# Side-chain swaps in a nanobody against a bacterial copper chaperone

The target, a bacterial copper chaperone: MEKIELKISGMSCSHCVMALTKELGRISGIKILNVEIGKAVIETNNPEGKNEEIKKAVEEAGFFLK

The starting nanobody, numbered sequentially along its chain: QVKLEESGGGLVQAGRSLRLSCAASEHISSLIAMGWFRQAPGKERESVAVIMIERGRTSYADSVKGRFTISRDNAKKTLYLQMNSLKPEDTAVYYCAALYRRDGVYESWGQGTQVTVSS

Predicted complex (target, then binder):
């Protein structure tokens, strides 16, 4: 299992936290450890295989992965 | 499916406090996140406070920071919102929400509880 820290731009309020959490939650094979404004921490045993899905989830929530 | 039921709303004078409760049908530890949202007449629903369950990180709307506190009691399967120093602008229907995973991600909402703050 590997922890991945995501740095996210475009998050400006607390409702963004639920929106991002929902989109990350759609990704199979990850555990969401934390979401806060500007940052998320997830855990997976296949980090390279999840990169595109993570990027798409962040964009679907309306934000940008740094 | 997780069911949520809010309680604790009512009519209160500005400057006073209320504590909202949200009873969940499942253990909170099995959820991804929980939160409180509110909707005033003629306005869109807005996020008030969110707690990420795994690490307990909390987030608040700027308009309530320092006045409202989200918390949970895992033994009672209950989420709370302590609302201090209430203002007329806090008048709204307050909703409890939860995100959880089964074979997909699911979102549950309570029916809402009215909070009315008089000046």
């Amino acid at each position: 299992m590997e922890k991945i820290e995501l740095k996210i731009s475009g998050m400006s309020c607390s409702h963004c936290v639920m929106a991002l959490t929902k989109e990350l939650g759609r990704i199979s094979g990850i555990k969401i450890l934390n979401v806060e404004i500007g940052k998320a921490v997830i855990e997976t045993n296949n980090p390279e295989g999840k990169n595109e899905e993570i990027k798409k989830a962040v964009e679907e929530a309306g934000f940008f992965l740094k | 499916q997780v069911k949520l039921e809010e309680s604790g709303g009512g009519l209160v004078q500005a400057g006073r406090s209320l504590r909202l409760s949200c009873a969940a049908s499942e253990h909170i530890s099995s959820l991804i996140a929980m939160g409180w949202f509110r909707q005033a007449p003629g306005k869109e629903r807005e996020s008030v406070a969110v707690i990420m369950i795994e690490r307990g990180r909390t987030s608040y709307a700027d308009s309530v920071k320092g006045r409202f506190t989200i918390s949970r009691d895992n033994a009672k399967k209950t989420l709370y919102l302590q609302m201090n120093s209430l203002k007329p602008e806090d008048t709204a229907v307050y909703y409890c929400a939860a995100l959880y995973r089964r074979d997909g991600v699911y979102e549950s909402w309570g029916q809402g509880t009215q909070v009315t703050v008089s000046s």

All structures and binding outcomes here were computed rather than measured.

## CDR2 and CDR3

Owing to M52Y and R101T, the predicted complex weakened sharply. In the parent, our starting design, M52 in CDR2 lay against target T21 and V35, while R101 in CDR3 hydrogen-bonded to the target backbone at G25, I27 and I30. The variant had no reliable pose. Tyrosine may have been too bulky, or threonine too short.

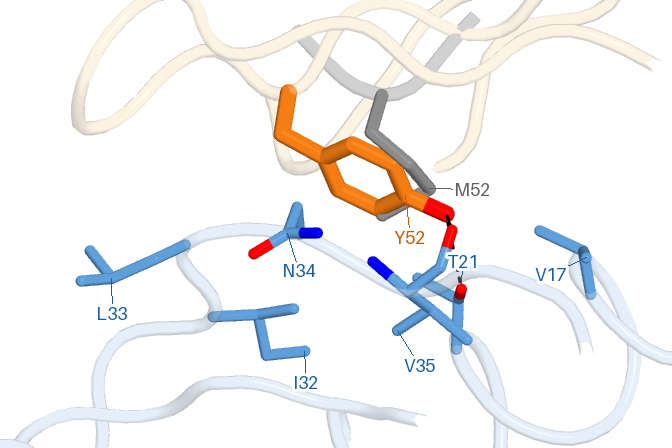
M52Y near target T21 and V35, with the old side chain gray, the new one orange and target residues blue. Throughout, dashed lines are the polar contacts of just the one model drawn; some don't hold up in repeat predictions, and the text doesn't count them.

M52I with R57L in the binder was expected to raise affinity, and this variant became the parent. I52 settled against target I32, N34 and V35, a largely nonpolar patch that plausibly suits a branched hydrocarbon. L57 still touched target N34 but gave up arginine's salt bridge to E36. We could not credit either swap alone.

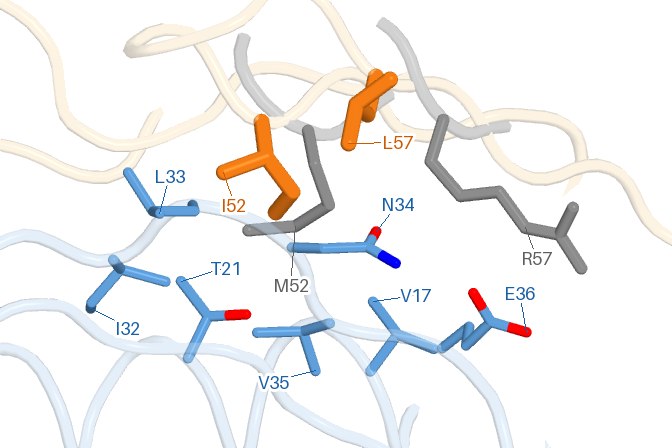
M52I and R57L beside target I32, N34, V35 and E36.

The R101Q and V105Y variant was predicted to bind far worse. R101 had donated hydrogen bonds to the backbone of target G25 and I27, and V105 had rested against K22, G25 and R26. No dependable pose emerged. Glutamine lacks arginine's reach and charge, though tyrosine's bulk could equally have been responsible.

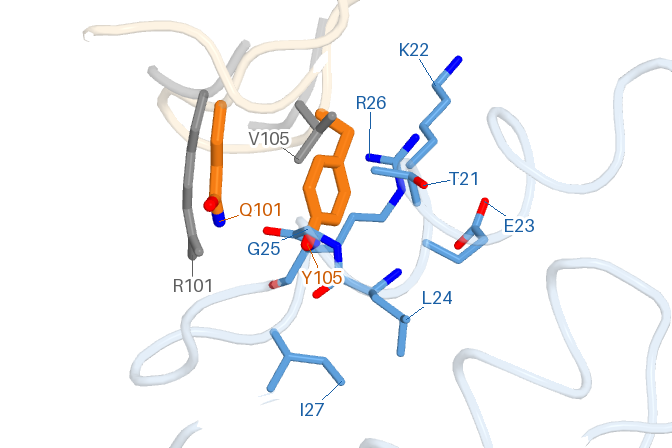
R101Q and V105Y laid onto the parent's pose, near target K22, G25, R26 and I27.

## Around target M18

As for A97R, the binder ended up with better predicted binding, and we carried the swap forward. Alanine in CDR3 had only grazed target M18. Arginine made real contact, and binder A33 now met M18 too. Arginine's long hydrocarbon stem probably helped cover the methionine.

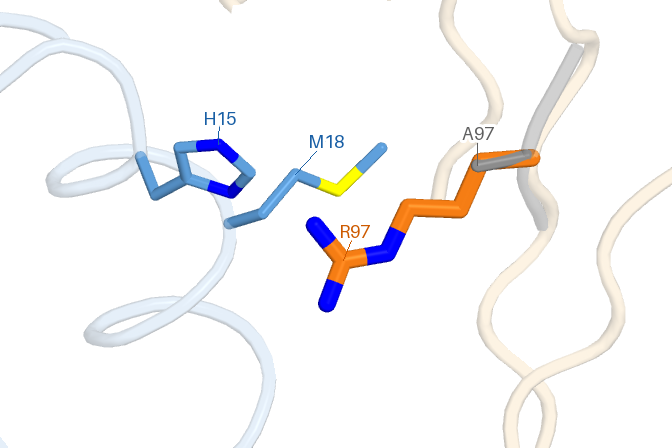
A97R beside target H15 and M18.

With A33W, the binder was predicted to hold the target much less strongly. The small CDR1 alanine already touched target M18, and with tryptophan no convincing pose was found. There was presumably no room for so large a ring.

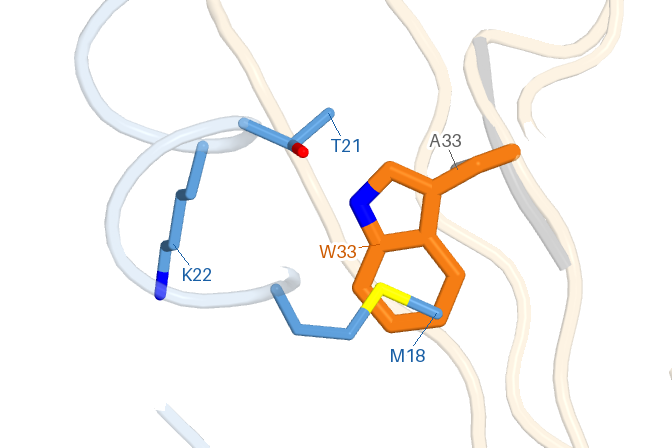
A33W laid onto the parent's pose, near target M18, T21 and K22.

## The target's strands and helix face

Owing to E54R, the modelled complex weakened. E54 in CDR2 had formed a salt bridge with target K31. Arginine kept the contact with target L33 but set a positive charge beside the lysine, probably trading attraction for repulsion. A new salt bridge from binder E107 to target K22 did not make up the loss.

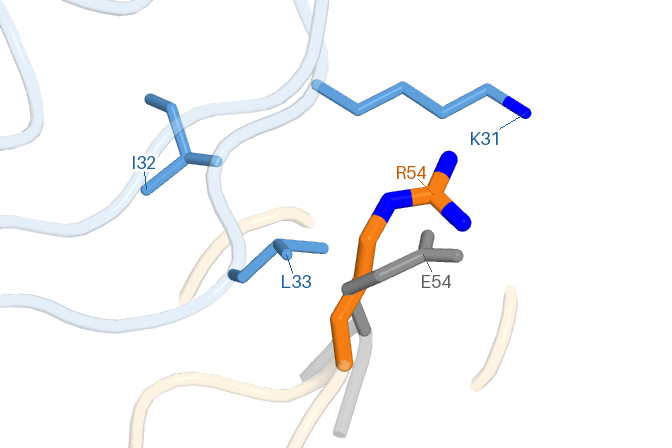
E54R beside target K31 and L33.

V50M in the binder was expected to lower affinity greatly. Like valine, methionine at this CDR2 position touched target V17 and M18. However, binder A33 lost M18, and binder S47 lost its backbone hydrogen bond to target S14. The longer side chain may have nudged the surfaces apart.

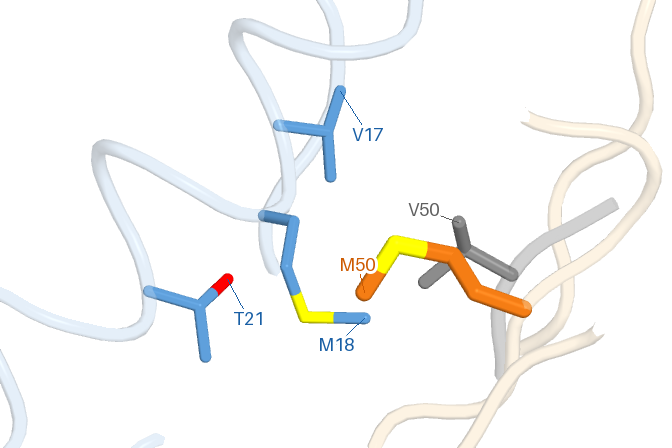
V50M beside target V17, M18 and T21.

The L99F variant bound far worse in the predictions. Leucine in CDR3 had spanned M18, T21 and K22 on the target's helix, whereas phenylalanine missed M18. In the framework, F37 lost target H15, and R45 and S47 lost backbone hydrogen bonds to H15 and S14. The flat ring seemed a poor substitute for leucine's shape.

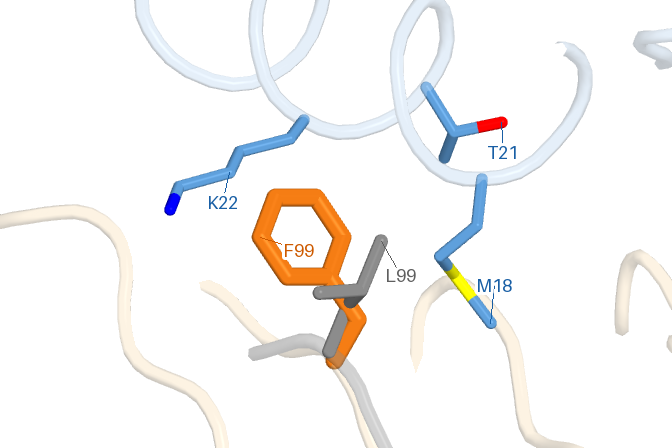
L99F beside target M18, T21 and K22.

## CDR2 along the target's strands

As for L57R with S59V, predicted binding improved, and this variant became the parent. The restored arginine touched target N34, as leucine had, without recovering its salt bridge to E36. Serine 59 had only brushed target V17, while valine leaned against E36. That added contact may have helped, but the swaps were not tested separately.

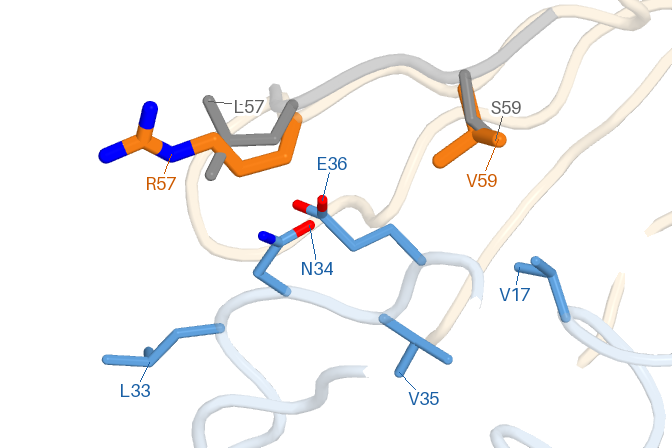
L57R and S59V near target V17, N34 and E36.

With E54R and R57K, the binder was expected to bind less strongly. K57 preserved the contact with target N34. R54 again put like charge beside target K31, and binder R55 lost a salt bridge to target E43. Since E54R alone had also hurt, the charge reversal was the likelier cause.

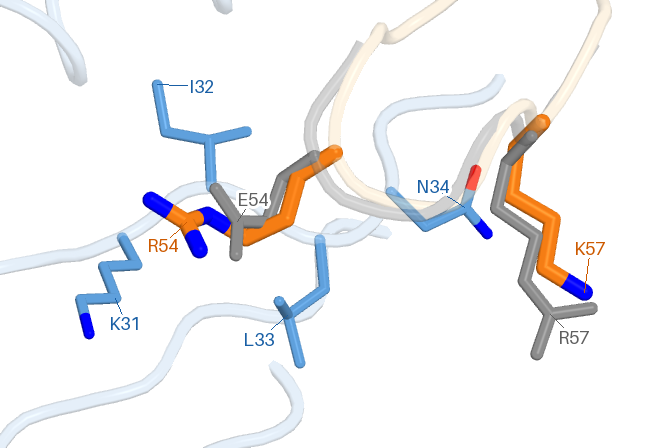
E54R and R57K beside target K31, L33 and N34.

## The helix from M18 to R26

Owing to G35F and L99M, the computed complex weakened greatly. Phenylalanine in CDR1 reached target M18, which glycine had hardly met. But M99 kept only target T21 and K22, binder A33 lost M18, and binder F37 and R45 lost H15. The new ring may have displaced its neighbours, or methionine may have fitted less snugly than leucine.

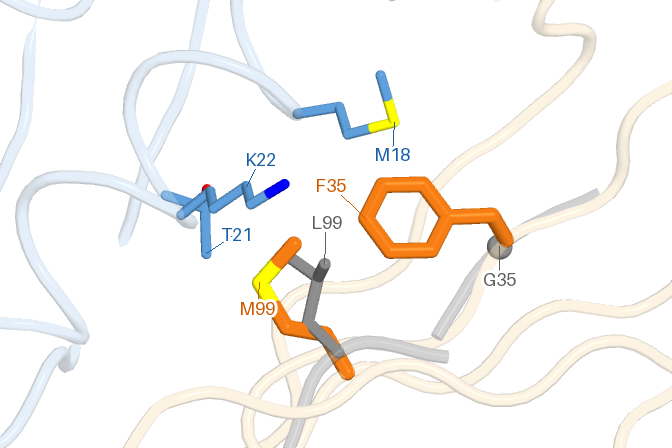
G35F and L99M beside target M18, T21 and K22.

L99Y with V105I in the binder was expected to cut affinity sharply. Tyrosine retained target M18 and K22 but lost T21, while isoleucine retained G25 and R26 but lost K22. Binder F37 and R45 again let go of target H15. Both side chains had grown, and together they perhaps changed how the helix was seated.

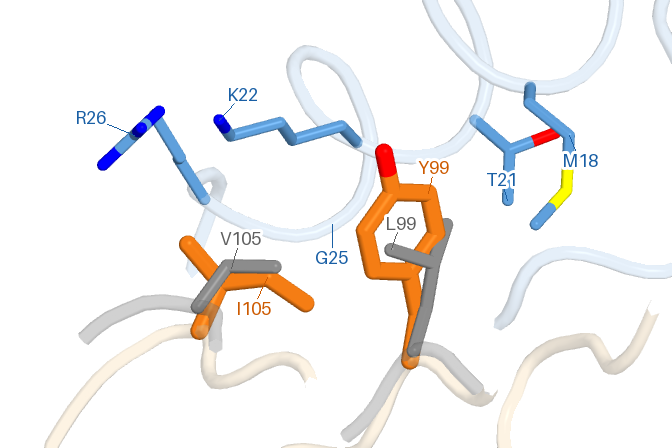
L99Y and V105I along target M18, T21, K22, G25 and R26.

The V50L and V105Q variant was predicted to bind worse. Leucine touched target V17 as well as M18, but binder A33 lost M18, as it had with V50M. Polar Q105 made no lasting contact where valine had met target K22, G25 and R26. Crowding at 50 and lost packing at 105 were both plausible causes.

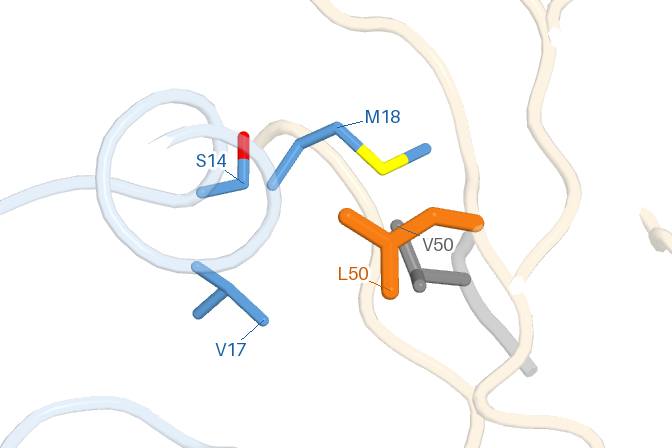
V50L beside target S14, V17 and M18.

As for L99H, the binder ended up with far worse predicted binding. Leucine had covered target M18, T21 and K22, and with histidine no trustworthy pose remained. A flat, polar ring probably matched neither the shape nor the oily character of that surface.

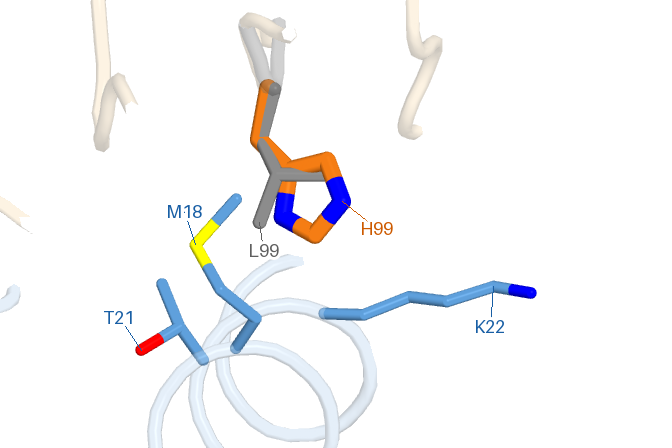
L99H near target M18, T21 and K22.

## CDR1, CDR2 and target K31 to V35

With I32V and R55I, the binder was predicted to bind far less strongly, and its pose shifted. Binder I32 had skimmed target T21, G25 and I32, while valine skimmed only T21. I55 touched target L33 and N34 but could not keep arginine's salt bridge to E43. Losing that charge pair may have mattered, though neither swap was isolated.

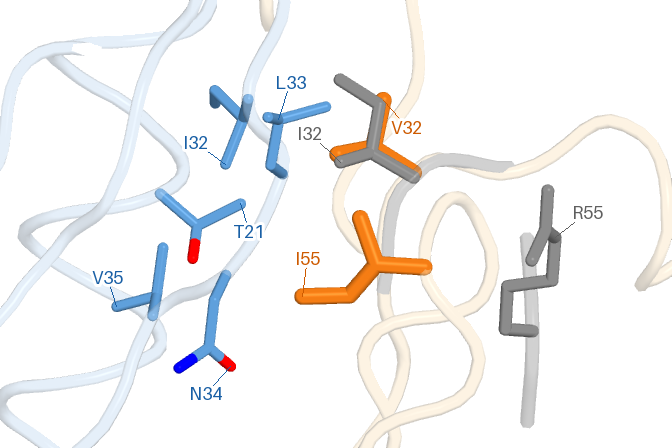
I32V and R55I near target T21, I32, L33 and N34, with the parent laid onto the new pose.

Owing to I32G and I52L, the predicted complex weakened severely, leaving no credible pose. Glycine removed a lightly engaged side chain and may have loosened CDR1. Leucine branches differently from isoleucine, which had fitted against target I32, N34 and V35. Either change could have been responsible.

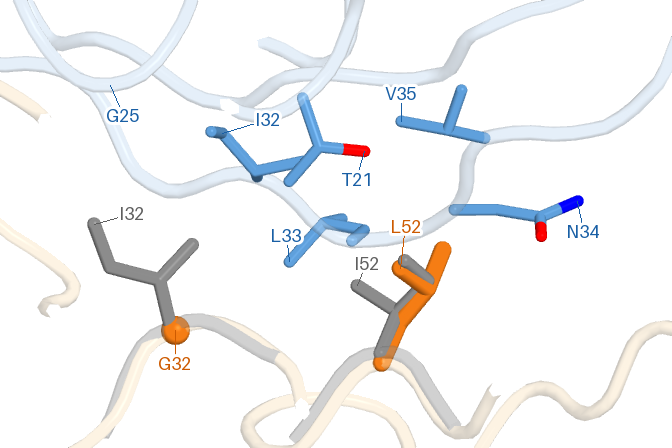
I32G and I52L laid onto the parent's pose, near target T21, I32, N34 and V35.

E54K in the binder was expected to lower affinity. Lysine still touched target L33, but like arginine it replaced the salt bridge to K31 with like charges, and binder R55 lost target E43. This again suggested that an acid suits position 54.

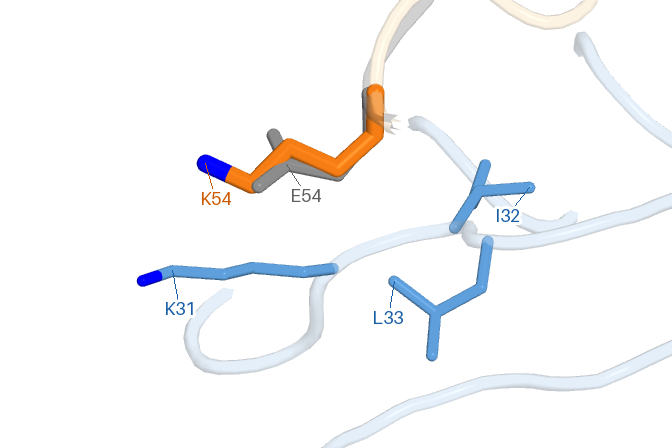
E54K beside target K31 and L33.

## What this target wants

The best design carried M52I, S59V and A97R, and was predicted to bind far better than the start, with a confidently modelled interface.

Its sequence: QVKLEESGGGLVQAGRSLRLSCAASEHISSLIAMGWFRQAPGKERESVAVIIIERGRTVYADSVKGRFTISRDNAKKTLYLQMNSLKPEDTAVYYCRALYRRDGVYESWGQGTQVTVSS

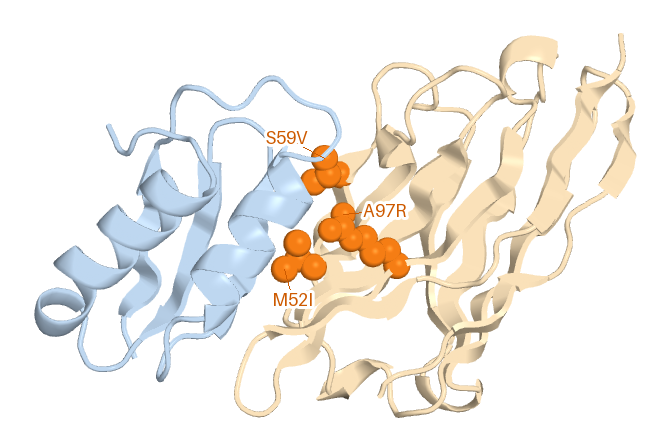
The final complex, with the target pale blue, the binder pale orange and side chains that differ from the start as orange spheres.

The predictions favor a close, mostly nonpolar fit around target M18, built from binder A33, F37, V50, R97 and L99. They favor leucine at 99, where every replacement came with a large loss, and small side chains at 33 and 50. Nearby, the framework's R45 and S47 supply backbone hydrogen bonds to target H15 and S14.

Along the strands, they favor an acid at binder 54 facing target K31 and, less certainly, arginine at 55 facing E43. Branched I52 against target I32, N34 and V35, and V59 against E36, also look suitable. At the helix's end, they favor keeping binder R101 for backbone hydrogen bonds and compact V105 for packing. The evidence for 52, 55, 59, 101 and 105 came only from paired swaps.

They disfavor positive charge at binder 54, added bulk at 33 or 50, and rings at 99. A new contact with target M18 is expected to help most when the surrounding contacts survive.